Editing an antibody against a DUF2171 domain

The antibody covered a patch of its target made of a short helix, the edge of a beta sheet and the loops beside them, with aromatic, aliphatic and charged side chains mixed across the surface. The target was a DUF2171 domain-containing protein from Gammaproteobacteria, and the binder was an Fv, a pair of heavy and light variable domains.

Target sequence: MNYIDGQTAMVGDEVLIDGRHKGIVVACIDSGQYTAQYPQSEWAYLVEGTLIDTDFGGLIHYKNSANESIALVKRGVNL

Starting design: VH: EVTLKESGPALVKPTQTLTLTCTFSGFLDPNIDEQYGWIRQPPGKALEWLANILEGDQKRYNPSLKNRLTISKDTSKNQVVLTMTNMDPVDTATYYCARIYGSSIDVWGQGTMVTVSS VL: DIQMTQSPSSLSASVGDRVTITCLASEDISNLLAWYQQKPGKAPKLLIYAASSLQSGVPSRFSGSGSGTDYTLTISSLQPEDFATYYCQQGLRPNRTFGGGTKVEIK

This is the structural model for those sequences.
Amino acid sequence: MNYIDGQTAMVGDEVLIDGRHKGIVVACIDSGQYTAQYPQSEWAYLVEGTLIDTDFGGLIHYKNSANESIALVKRGVNL
Amino acid sequence: EVTLKESGPALVKPTQTLTLTCTFSGFLDPNIDEQYGWIRQPPGKALEWLANILEGDQKRYNPSLKNRLTISKDTSKNQVVLTMTNMDPVDTATYYCARIYGSSIDVWGQGTMVTVSS
Amino acid sequence: DIQMTQSPSSLSASVGDRVTITCLASEDISNLLAWYQQKPGKAPKLLIYAASSLQSGVPSRFSGSGSGTDYTLTISSLQPEDFATYYCQQGLRPNRTFGGGTKVEIK
Repeated sequence: MNYIDGQTAMVGDEVLIDGRHKGIVVACIDSGQYTAQYPQSEWAYLVEGTLIDTDFGGLIHYKNSANESIALVKRGVNL
Repeated sequence: EVTLKESGPALVKPTQTLTLTCTFSGFLDPNIDEQYGWIRQPPGKALEWLANILEGDQKRYNPSLKNRLTISKDTSKNQVVLTMTNMDPVDTATYYCARIYGSSIDVWGQGTMVTVSS
Repeated sequence: DIQMTQSPSSLSASVGDRVTITCLASEDISNLLAWYQQKPGKAPKLLIYAASSLQSGVPSRFSGSGSGTDYTLTISSLQPEDFATYYCQQGLRPNRTFGGGTKVEIK
């Protein structure tokens, strides 16, 4: 998934959703980026898109079509 | 705004196959991969998740029941269908259709009672 | 599978009492914890998602707290319509699991 500015989503990114809600990217299914807490064995079945831990709905799976709704705020460090 | 309704009550004999249909209506968020699923509750007991299906037709099953379960979707009818083979009296429960939004179930159907007896 | 242990299994309280229900996960679930209310003969209803976020239309006397493995549902001033069974549920894994339930009876 790419953000509204065209940058590729990466695990650890802080994002702004719909101009108002914050989230942290915790898995990037498209690029095969997972973490120990969000492992490939559990989440690869989603096939595509991005898992974001959001301040309004908890963990949400965003489809790649959601790219115009999501803006990068800050890249995660060492994540 | 989303509503879910299961097929009506069912009496099923042991070894028969159960088929449940959930009809959904209402607004869907086009940006989020919304899921529909099935949960059951035996009388007086805890809730048990059975299966989920995503918009892209990806499916997850409860591992302990996986050989007995099939979930499918008919988008032309706004329906999600659960099939459960080889029914046994221990499978007597209320079966709920559910919408999963994020990590939680935000919409439940009213439930349908399935009784398995001879 | 992540096991969810809920306590107490039942309790009795008077209208106006503060009620606390606990849920223990067998591993860290990163606040991906929901609470449901179920009245007899009815489907469950979502109260709290993401451990502490109140679902739209739920009275503010309901609150959720906790982190890691330990989570709590609190009803600050119990009302007659709150007698029900309450369930927690983890949403960290696609194989969702529920607590055994807590029956709240109005005395």

All structures and binding outcomes here were computed, and none was measured in an assay. Binder residues carry H: for the heavy chain or L: for the light chain, while target residues have no prefix. Numbering runs sequentially along each chain instead of following an antibody scheme.

At the start, the CDR-H1 loop made backbone hydrogen bonds with His61 and Lys63, and CDR-H3 met the sheet at Leu59. CDR-H2 and CDR-L3 shared the helix around Glu42 and Tyr45, while CDR-L1 reached Gln37, Gly58 and Leu59. A script chose the edits, and each trial was built on and compared with the best design so far, called the template.

1. The H:Arg60 to His variant was set against the template, and its predicted binding was judged about equivalent. In CDR-H2, the arginine had formed a salt bridge with Glu42, hydrogen bonded to that residue's backbone and leaned against Tyr45. Histidine kept only the Tyr45 contact, while L:Arg93 picked up Pro39. The polar links to Glu42 therefore seemed dispensable in this setting. The template stayed as it was.

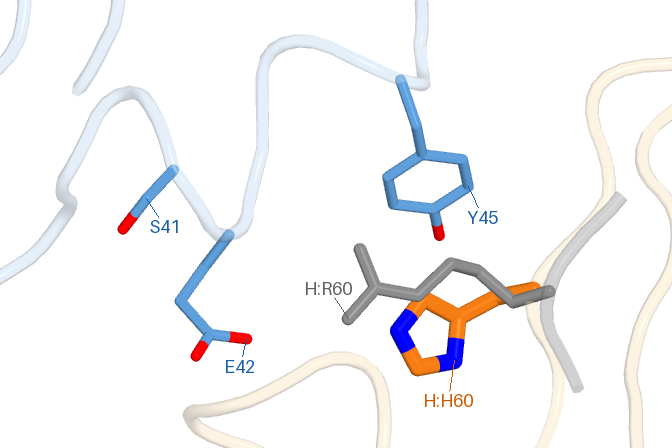
H:Arg60 to His beside Ser41, Glu42 and Tyr45, with the old side chain in gray, the new one in orange and target residues in blue. These views use one predicted model apiece and draw its polar contacts as dashes; the text goes by what most predictions agree on, which may be fewer bonds.

2. The binder was altered by H:Ser104 to Tyr, and its modelled grip tightened greatly. This CDR-H3 serine had made no lasting contact, whereas tyrosine lay against Gly57 and Gly58. Glycines leave their backbone exposed, so the pair probably offered a good shelf for a flat ring. Nearby, H:Tyr101 gained contact with Phe56 and H:Ser103 changed how it bonded to the Leu59 backbone, although H:Leu54 let go of Leu46 and L:Asp28 lost its bond to Gln37. The variant became the template.

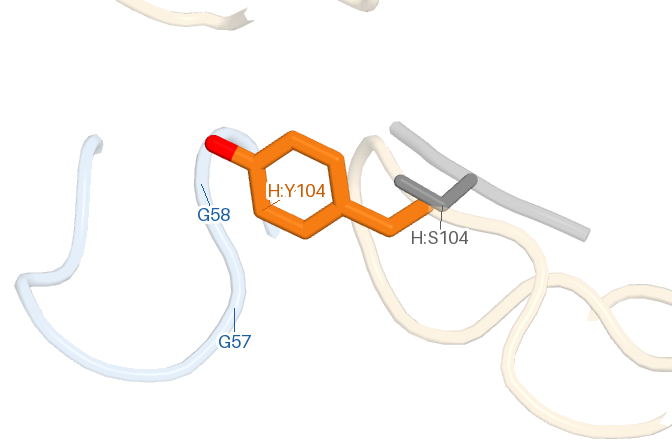
H:Ser104 to Tyr, with Gly57 and Gly58 of the target.

3. When it came to H:Asp33 to Gln, H:Arg60 to Val and H:Tyr104 to Thr, predicted binding got far worse. The variant could not be placed reliably on the target, so its contacts were unknown. The old side chains had supplied a hydrogen bond to His61, the Glu42 salt bridge and the cover over the glycines, respectively. Any of these losses could have contributed, and the edits were dropped.

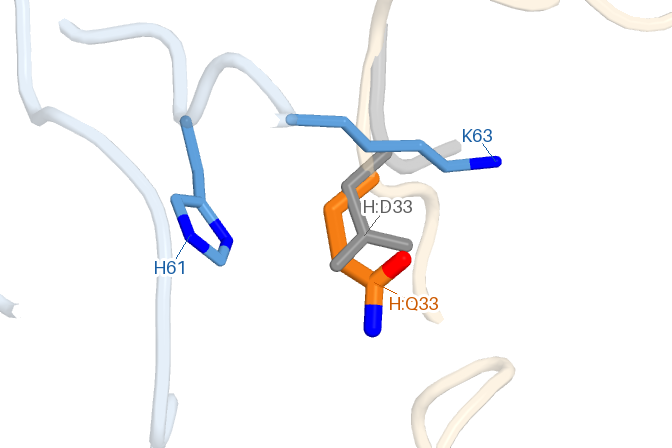
H:Asp33 to Gln, with His61 and Lys63 of the target.

4. The affinity prediction for H:Lys59 to Ile showed no real departure from the template. Both residues only grazed Tyr45 from CDR-H2, which suggested that the lysine's charge did little for the interface. The template kept its lysine.

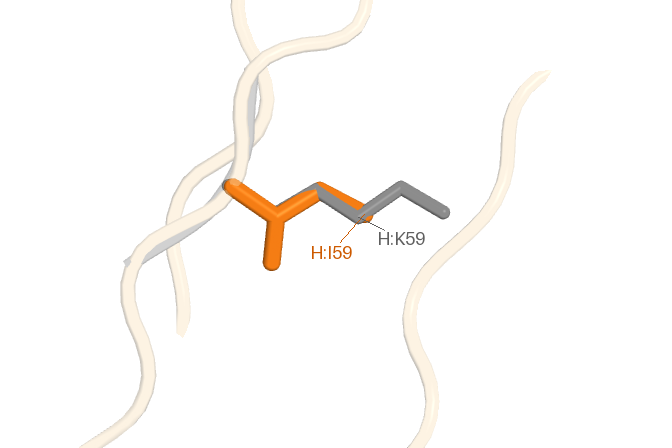
H:Lys59 to Ile, with no target residue near enough to be drawn.

5. With H:Ser103 to Val in place, computed binding appeared greatly diminished. Serine had hydrogen bonded to the backbones of Gly57 and Leu59. Valine, which has no hydroxyl, rested against Leu59 and bonded to it through the main chain, but the Gly57 bond was gone. H:Tyr104 also came off both glycines, and H:Tyr101 left Phe56. The branched side chain seemed to have displaced CDR-H3, at a cost that new contacts from L:Tyr49 and H:Gln58 did not repay. Serine stayed.

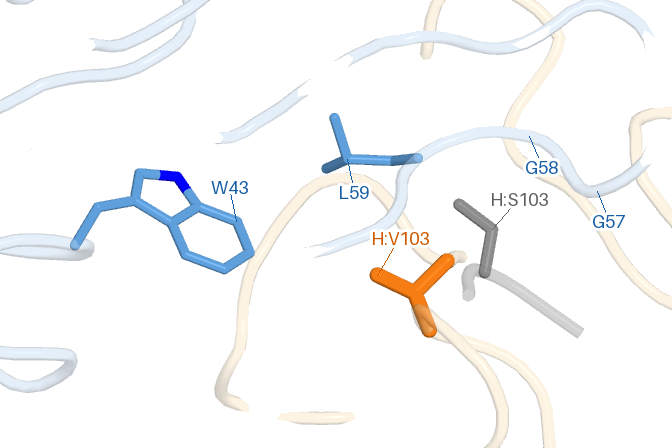
H:Ser103 to Val among Trp43, Gly57, Gly58 and Leu59.

6. Compared with the template, the H:Gly102 to Glu variant was predicted to bind far worse. This CDR-H3 glycine had sat just within reach of Gly57, Leu59 and Ile60, and no trustworthy arrangement emerged for the variant. A long, charged side chain may have found neither room nor a partner there, or the loop may have needed glycine's flexibility. The edit was discarded.

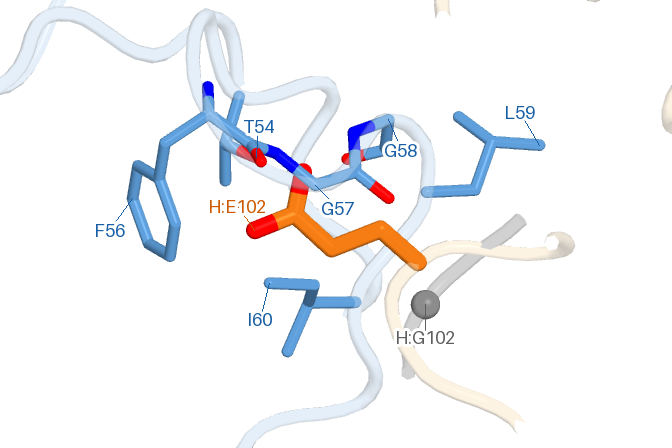
H:Gly102 to Glu laid onto the template's pose, near Phe56, Gly57, Leu59 and Ile60.

7. The edits H:Arg60 to Val, H:Tyr101 to Glu and H:Gly102 to Ile loosened the predicted grip sharply. The modelled complex was too uncertain to read. The edits removed the partner of Glu42, put a charge where a ring had met Phe56 and Ile60, and added bulk at the glycine. The result fitted a need for glycine at that position without isolating it, and the template was unchanged.

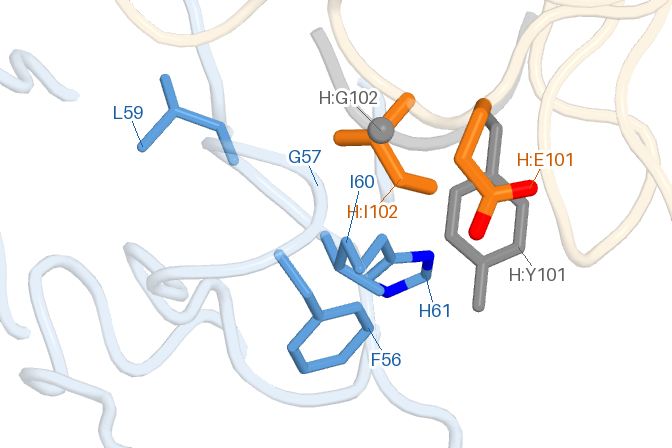
H:Gly102 to Ile and H:Tyr101 to Glu laid onto the template's pose, near Phe56, Gly57, Leu59, Ile60 and His61.

8. As for H:Lys59 to Tyr, modelled binding got much worse. Lysine had only brushed Tyr45, and the variant had no dependable placement on the target. Isoleucine had been tolerated here, and the contacts did not explain why tyrosine differed. Lysine was retained.

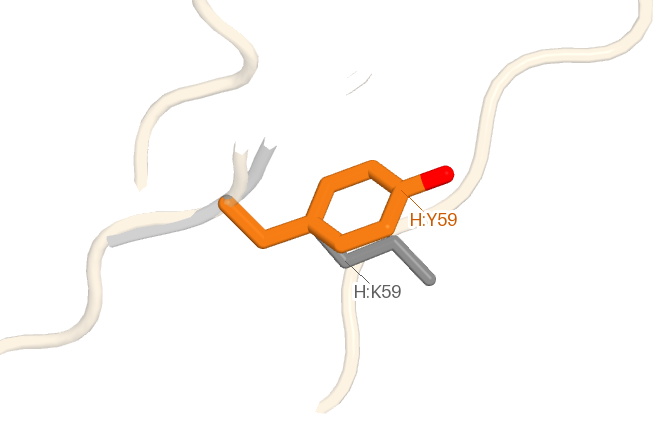
H:Lys59 to Tyr laid onto the template's pose, with no target residue close enough to show.

9. Predicted affinity with H:Tyr101 to Phe was an improvement over the template. The ring kept its contacts with Phe56 and Ile60 and now reached Gly57 too. Elsewhere, H:Leu54 regained Leu46 and H:Ser103 eased away from Gly58. Removing the hydroxyl may have let the ring settle more comfortably into this largely nonpolar patch. The new template carried H:Phe101 along with H:Tyr104.

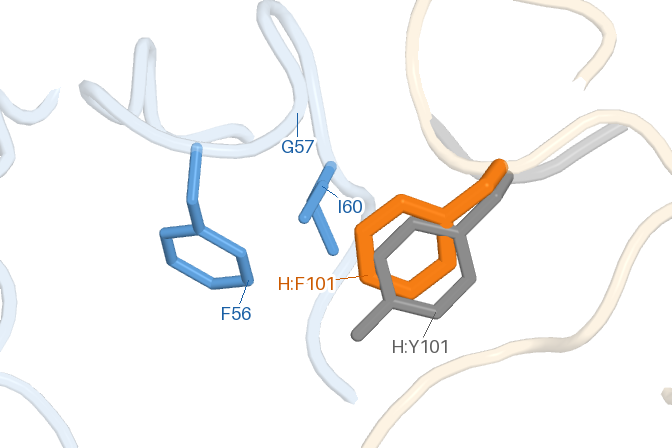
H:Tyr101 to Phe beside Phe56, Gly57 and Ile60.

10. In the presence of L:Leu32 to Tyr, L:Arg93 to Asn and L:Pro94 to Phe, computed binding appeared diminished. In CDR-L1, tyrosine preserved leucine's contacts with Gly58 and Leu59 and added hydrogen bonds to Tyr38 and Asp53. In CDR-L3, however, arginine had touched Glu42 and proline had spanned Glu42, Trp43 and Tyr45, while their replacements met only Trp43. L:Leu92 also lost Tyr38. Poorer coverage of the helix may have outweighed the new bonds, though no single edit could be blamed. None was kept.

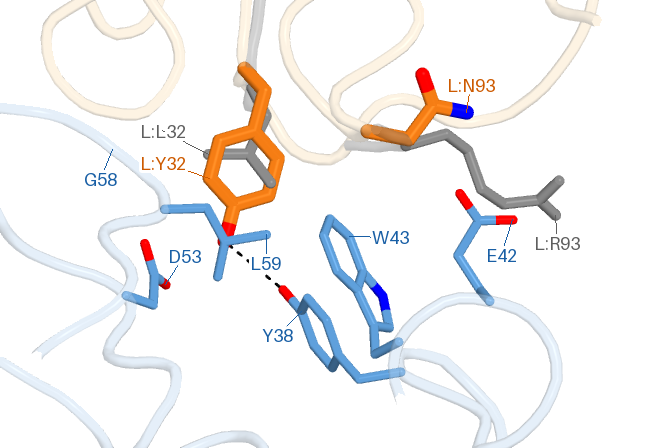
L:Leu32 to Tyr and L:Arg93 to Asn, with Tyr38, Glu42, Trp43, Asp53, Gly58 and Leu59.

11. The H:Arg60 to Tyr variant was weighed against the template, and its predicted binding was judged worse. Tyrosine held on to Tyr45 but gave up the links to Glu42. Histidine had done the same on an earlier template without penalty, so the missing salt bridge was not a sufficient explanation. This time H:Asn31 also lost Ala66 and H:Ile32 lost Ile60, hinting that the larger ring disturbed the fit as far away as CDR-H1. Arginine stayed.

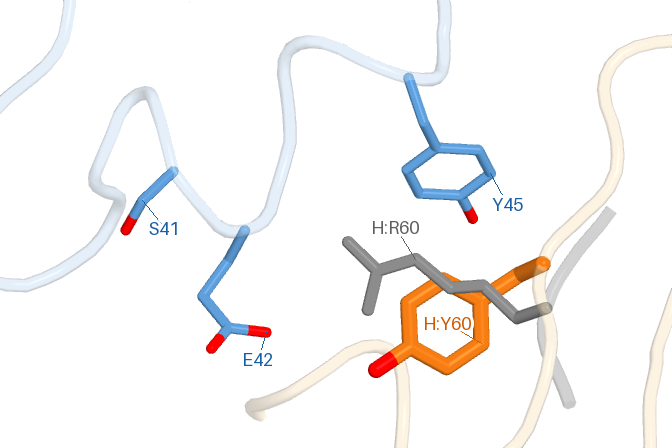
H:Arg60 to Tyr beside Ser41, Glu42 and Tyr45.

12. The binder was altered by H:Asn31 to Glu, H:Phe101 to Asn and L:Leu32 to Lys, and its expected grip tightened. Glutamate retained asparagine's contacts with Lys63, Ala66 and Ser69 and added hydrogen bonds to the backbone of Asn67, Glu68 and Ser69. A carboxylate is well suited to such a run of loop amides. Lysine still lay along Gly58 and Leu59, as leucine had, and its charged tip formed a salt bridge with Asp53. H:Asn101, by contrast, only skimmed the patch that phenylalanine had covered. The polar gains plausibly outweighed that loss, but the credit belonged to the set, and all three edits entered the template.

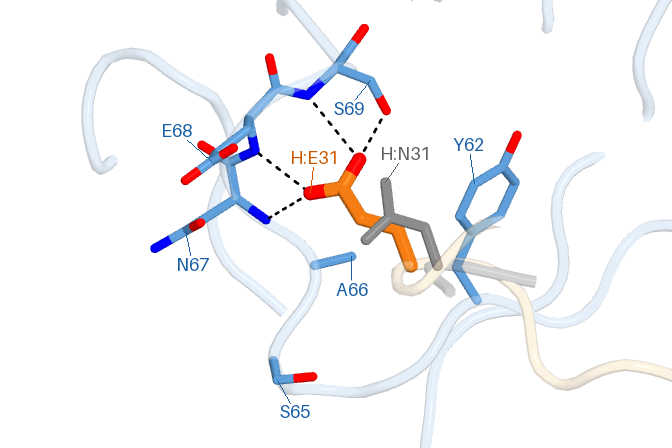
H:Asn31 to Glu, with Tyr62 and the target stretch from Ser65 to Ser69.

13. When it came to H:Ser103 to Tyr, L:Tyr49 to Val and L:Pro94 to Lys, predicted binding got far worse. Tyrosine touched Leu59 but lacked serine's hydrogen bonds, and the shorter framework residue L:Val49 scarcely reached Phe56, which the old ring had contacted. L:Lys94 gained a bond to the Ser41 backbone while losing proline's contact with Trp43. H:Arg60 also lost its polar links to Glu42. With so many sites disturbed, the cause could not be narrowed down, and the template stood.

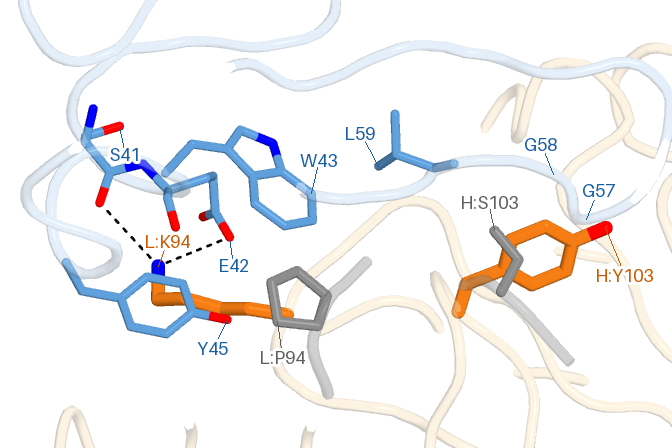
L:Pro94 to Lys and H:Ser103 to Tyr, with Ser41, Glu42, Trp43, Tyr45 and Gly57 through Leu59.

14. The affinity prediction for H:Leu54 to Ile, H:Ser103 to Thr and L:Leu92 to Ile showed a steep decline from the template. The CDR-H2 isoleucine met Leu46 in place of Tyr45, and the CDR-L3 isoleucine met Gln37 in place of Tyr38. Threonine kept a bond to Leu59 but not to Gly57, and L:Lys32 came away from Gly58 and Leu59. Each edit added a branch next to the backbone, and together these modest changes of shape may have spoiled a close fit. All were set aside.

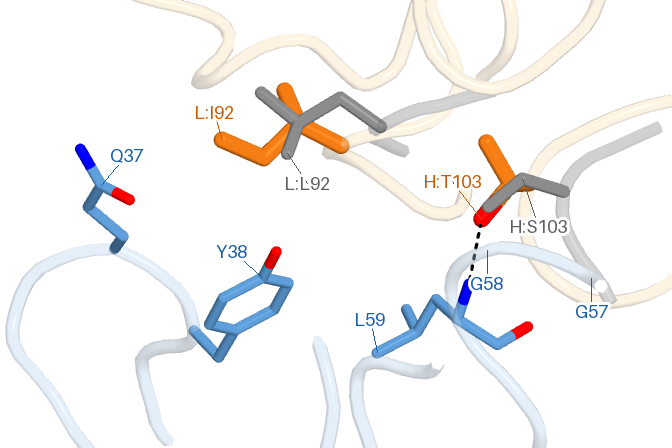
H:Ser103 to Thr and L:Leu92 to Ile, with Gln37, Tyr38, Gly57, Gly58 and Leu59.

15. With L:Lys32 to Ile in place, modelled binding appeared greatly diminished. The Asp53 salt bridge and the contacts with Gly58 and Leu59 vanished, and the antibody sat differently on the target, with isoleucine against Leu16 and Ala71. This supported a role for the lysine. Uncharged leucine had held the original site in earlier templates, however, so isoleucine's shape or the intervening edits probably mattered too. Lysine was kept.

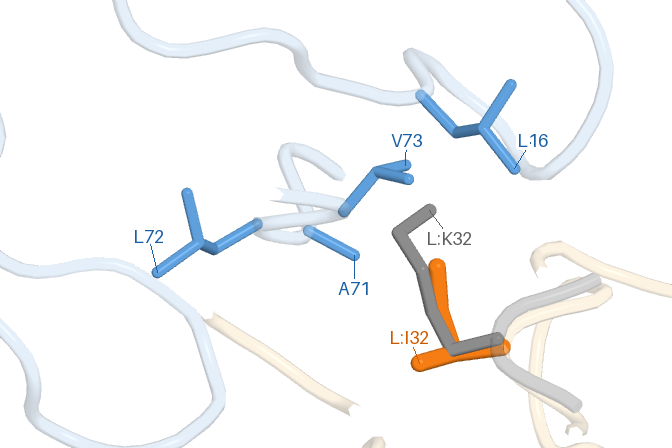
L:Lys32 to Ile with the old binder laid onto the variant's pose, near Leu16, Ala71, Leu72 and Val73.

16. Set against the template, the H:Ser103 to Thr variant was predicted to bind worse. Serine's bonds to Gly57 and Leu59 gave way to faint contact with Trp43 and Leu59, and L:Lys32 lost Gly58. Since threonine also carries a hydroxyl, its extra methyl group was the likely obstacle, in line with the result for the similarly branched valine. Serine remained.

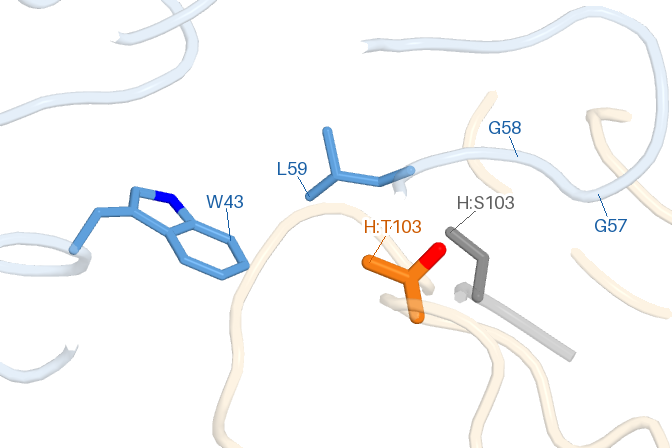
H:Ser103 to Thr among Trp43, Gly57, Gly58 and Leu59.

The best design overall was the variant from trial 12. It differed from the start by H:Asn31 to Glu, H:Tyr101 to Asn, H:Ser104 to Tyr and L:Leu32 to Lys. Its predicted binding was far better than that of the starting design, and its interface was modelled with confidence.

Final design: VH: EVTLKESGPALVKPTQTLTLTCTFSGFLDPEIDEQYGWIRQPPGKALEWLANILEGDQKRYNPSLKNRLTISKDTSKNQVVLTMTNMDPVDTATYYCARINGSYIDVWGQGTMVTVSS VL: DIQMTQSPSSLSASVGDRVTITCLASEDISNKLAWYQQKPGKAPKLLIYAASSLQSGVPSRFSGSGSGTDYTLTISSLQPEDFATYYCQQGLRPNRTFGGGTKVEIK

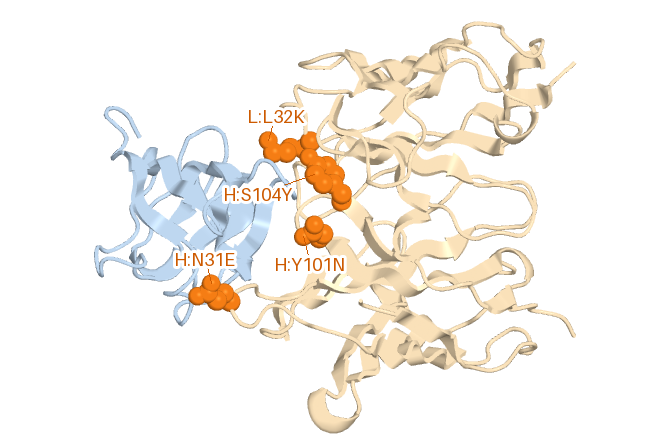
The whole final complex, with the target in pale blue, the binder in pale orange and the side chains that differ from the start as orange spheres.

Taken together, the predictions favored a close fit between CDR-H3 and the target backbone from Gly57 to Leu59. That meant a flat ring over the glycines from H:Tyr104, a small, unbranched hydrogen-bonding side chain at H:Ser103, and apparently no side chain at H:Gly102. Beside Phe56 and Ile60, H:Phe101 was preferred to tyrosine, while asparagine was accepted only in company and never tested alone.

Around that core, the favored design offered an acid, H:Glu31, to the loop from Asn67 to Ser69, and a long basic side chain, L:Lys32, to Asp53. It kept H:Ile32 and H:Asp33 along the sheet, H:Glu55 paired with Lys63, and L:Pro94 and H:Arg60 on the helix, where histidine could stand in for the arginine. The predictions argued against branching at H:Ser103, bulk or charge at H:Gly102, isoleucine at L:Lys32, tyrosine at H:Lys59 or H:Arg60, and combinations that gave up contact with the helix.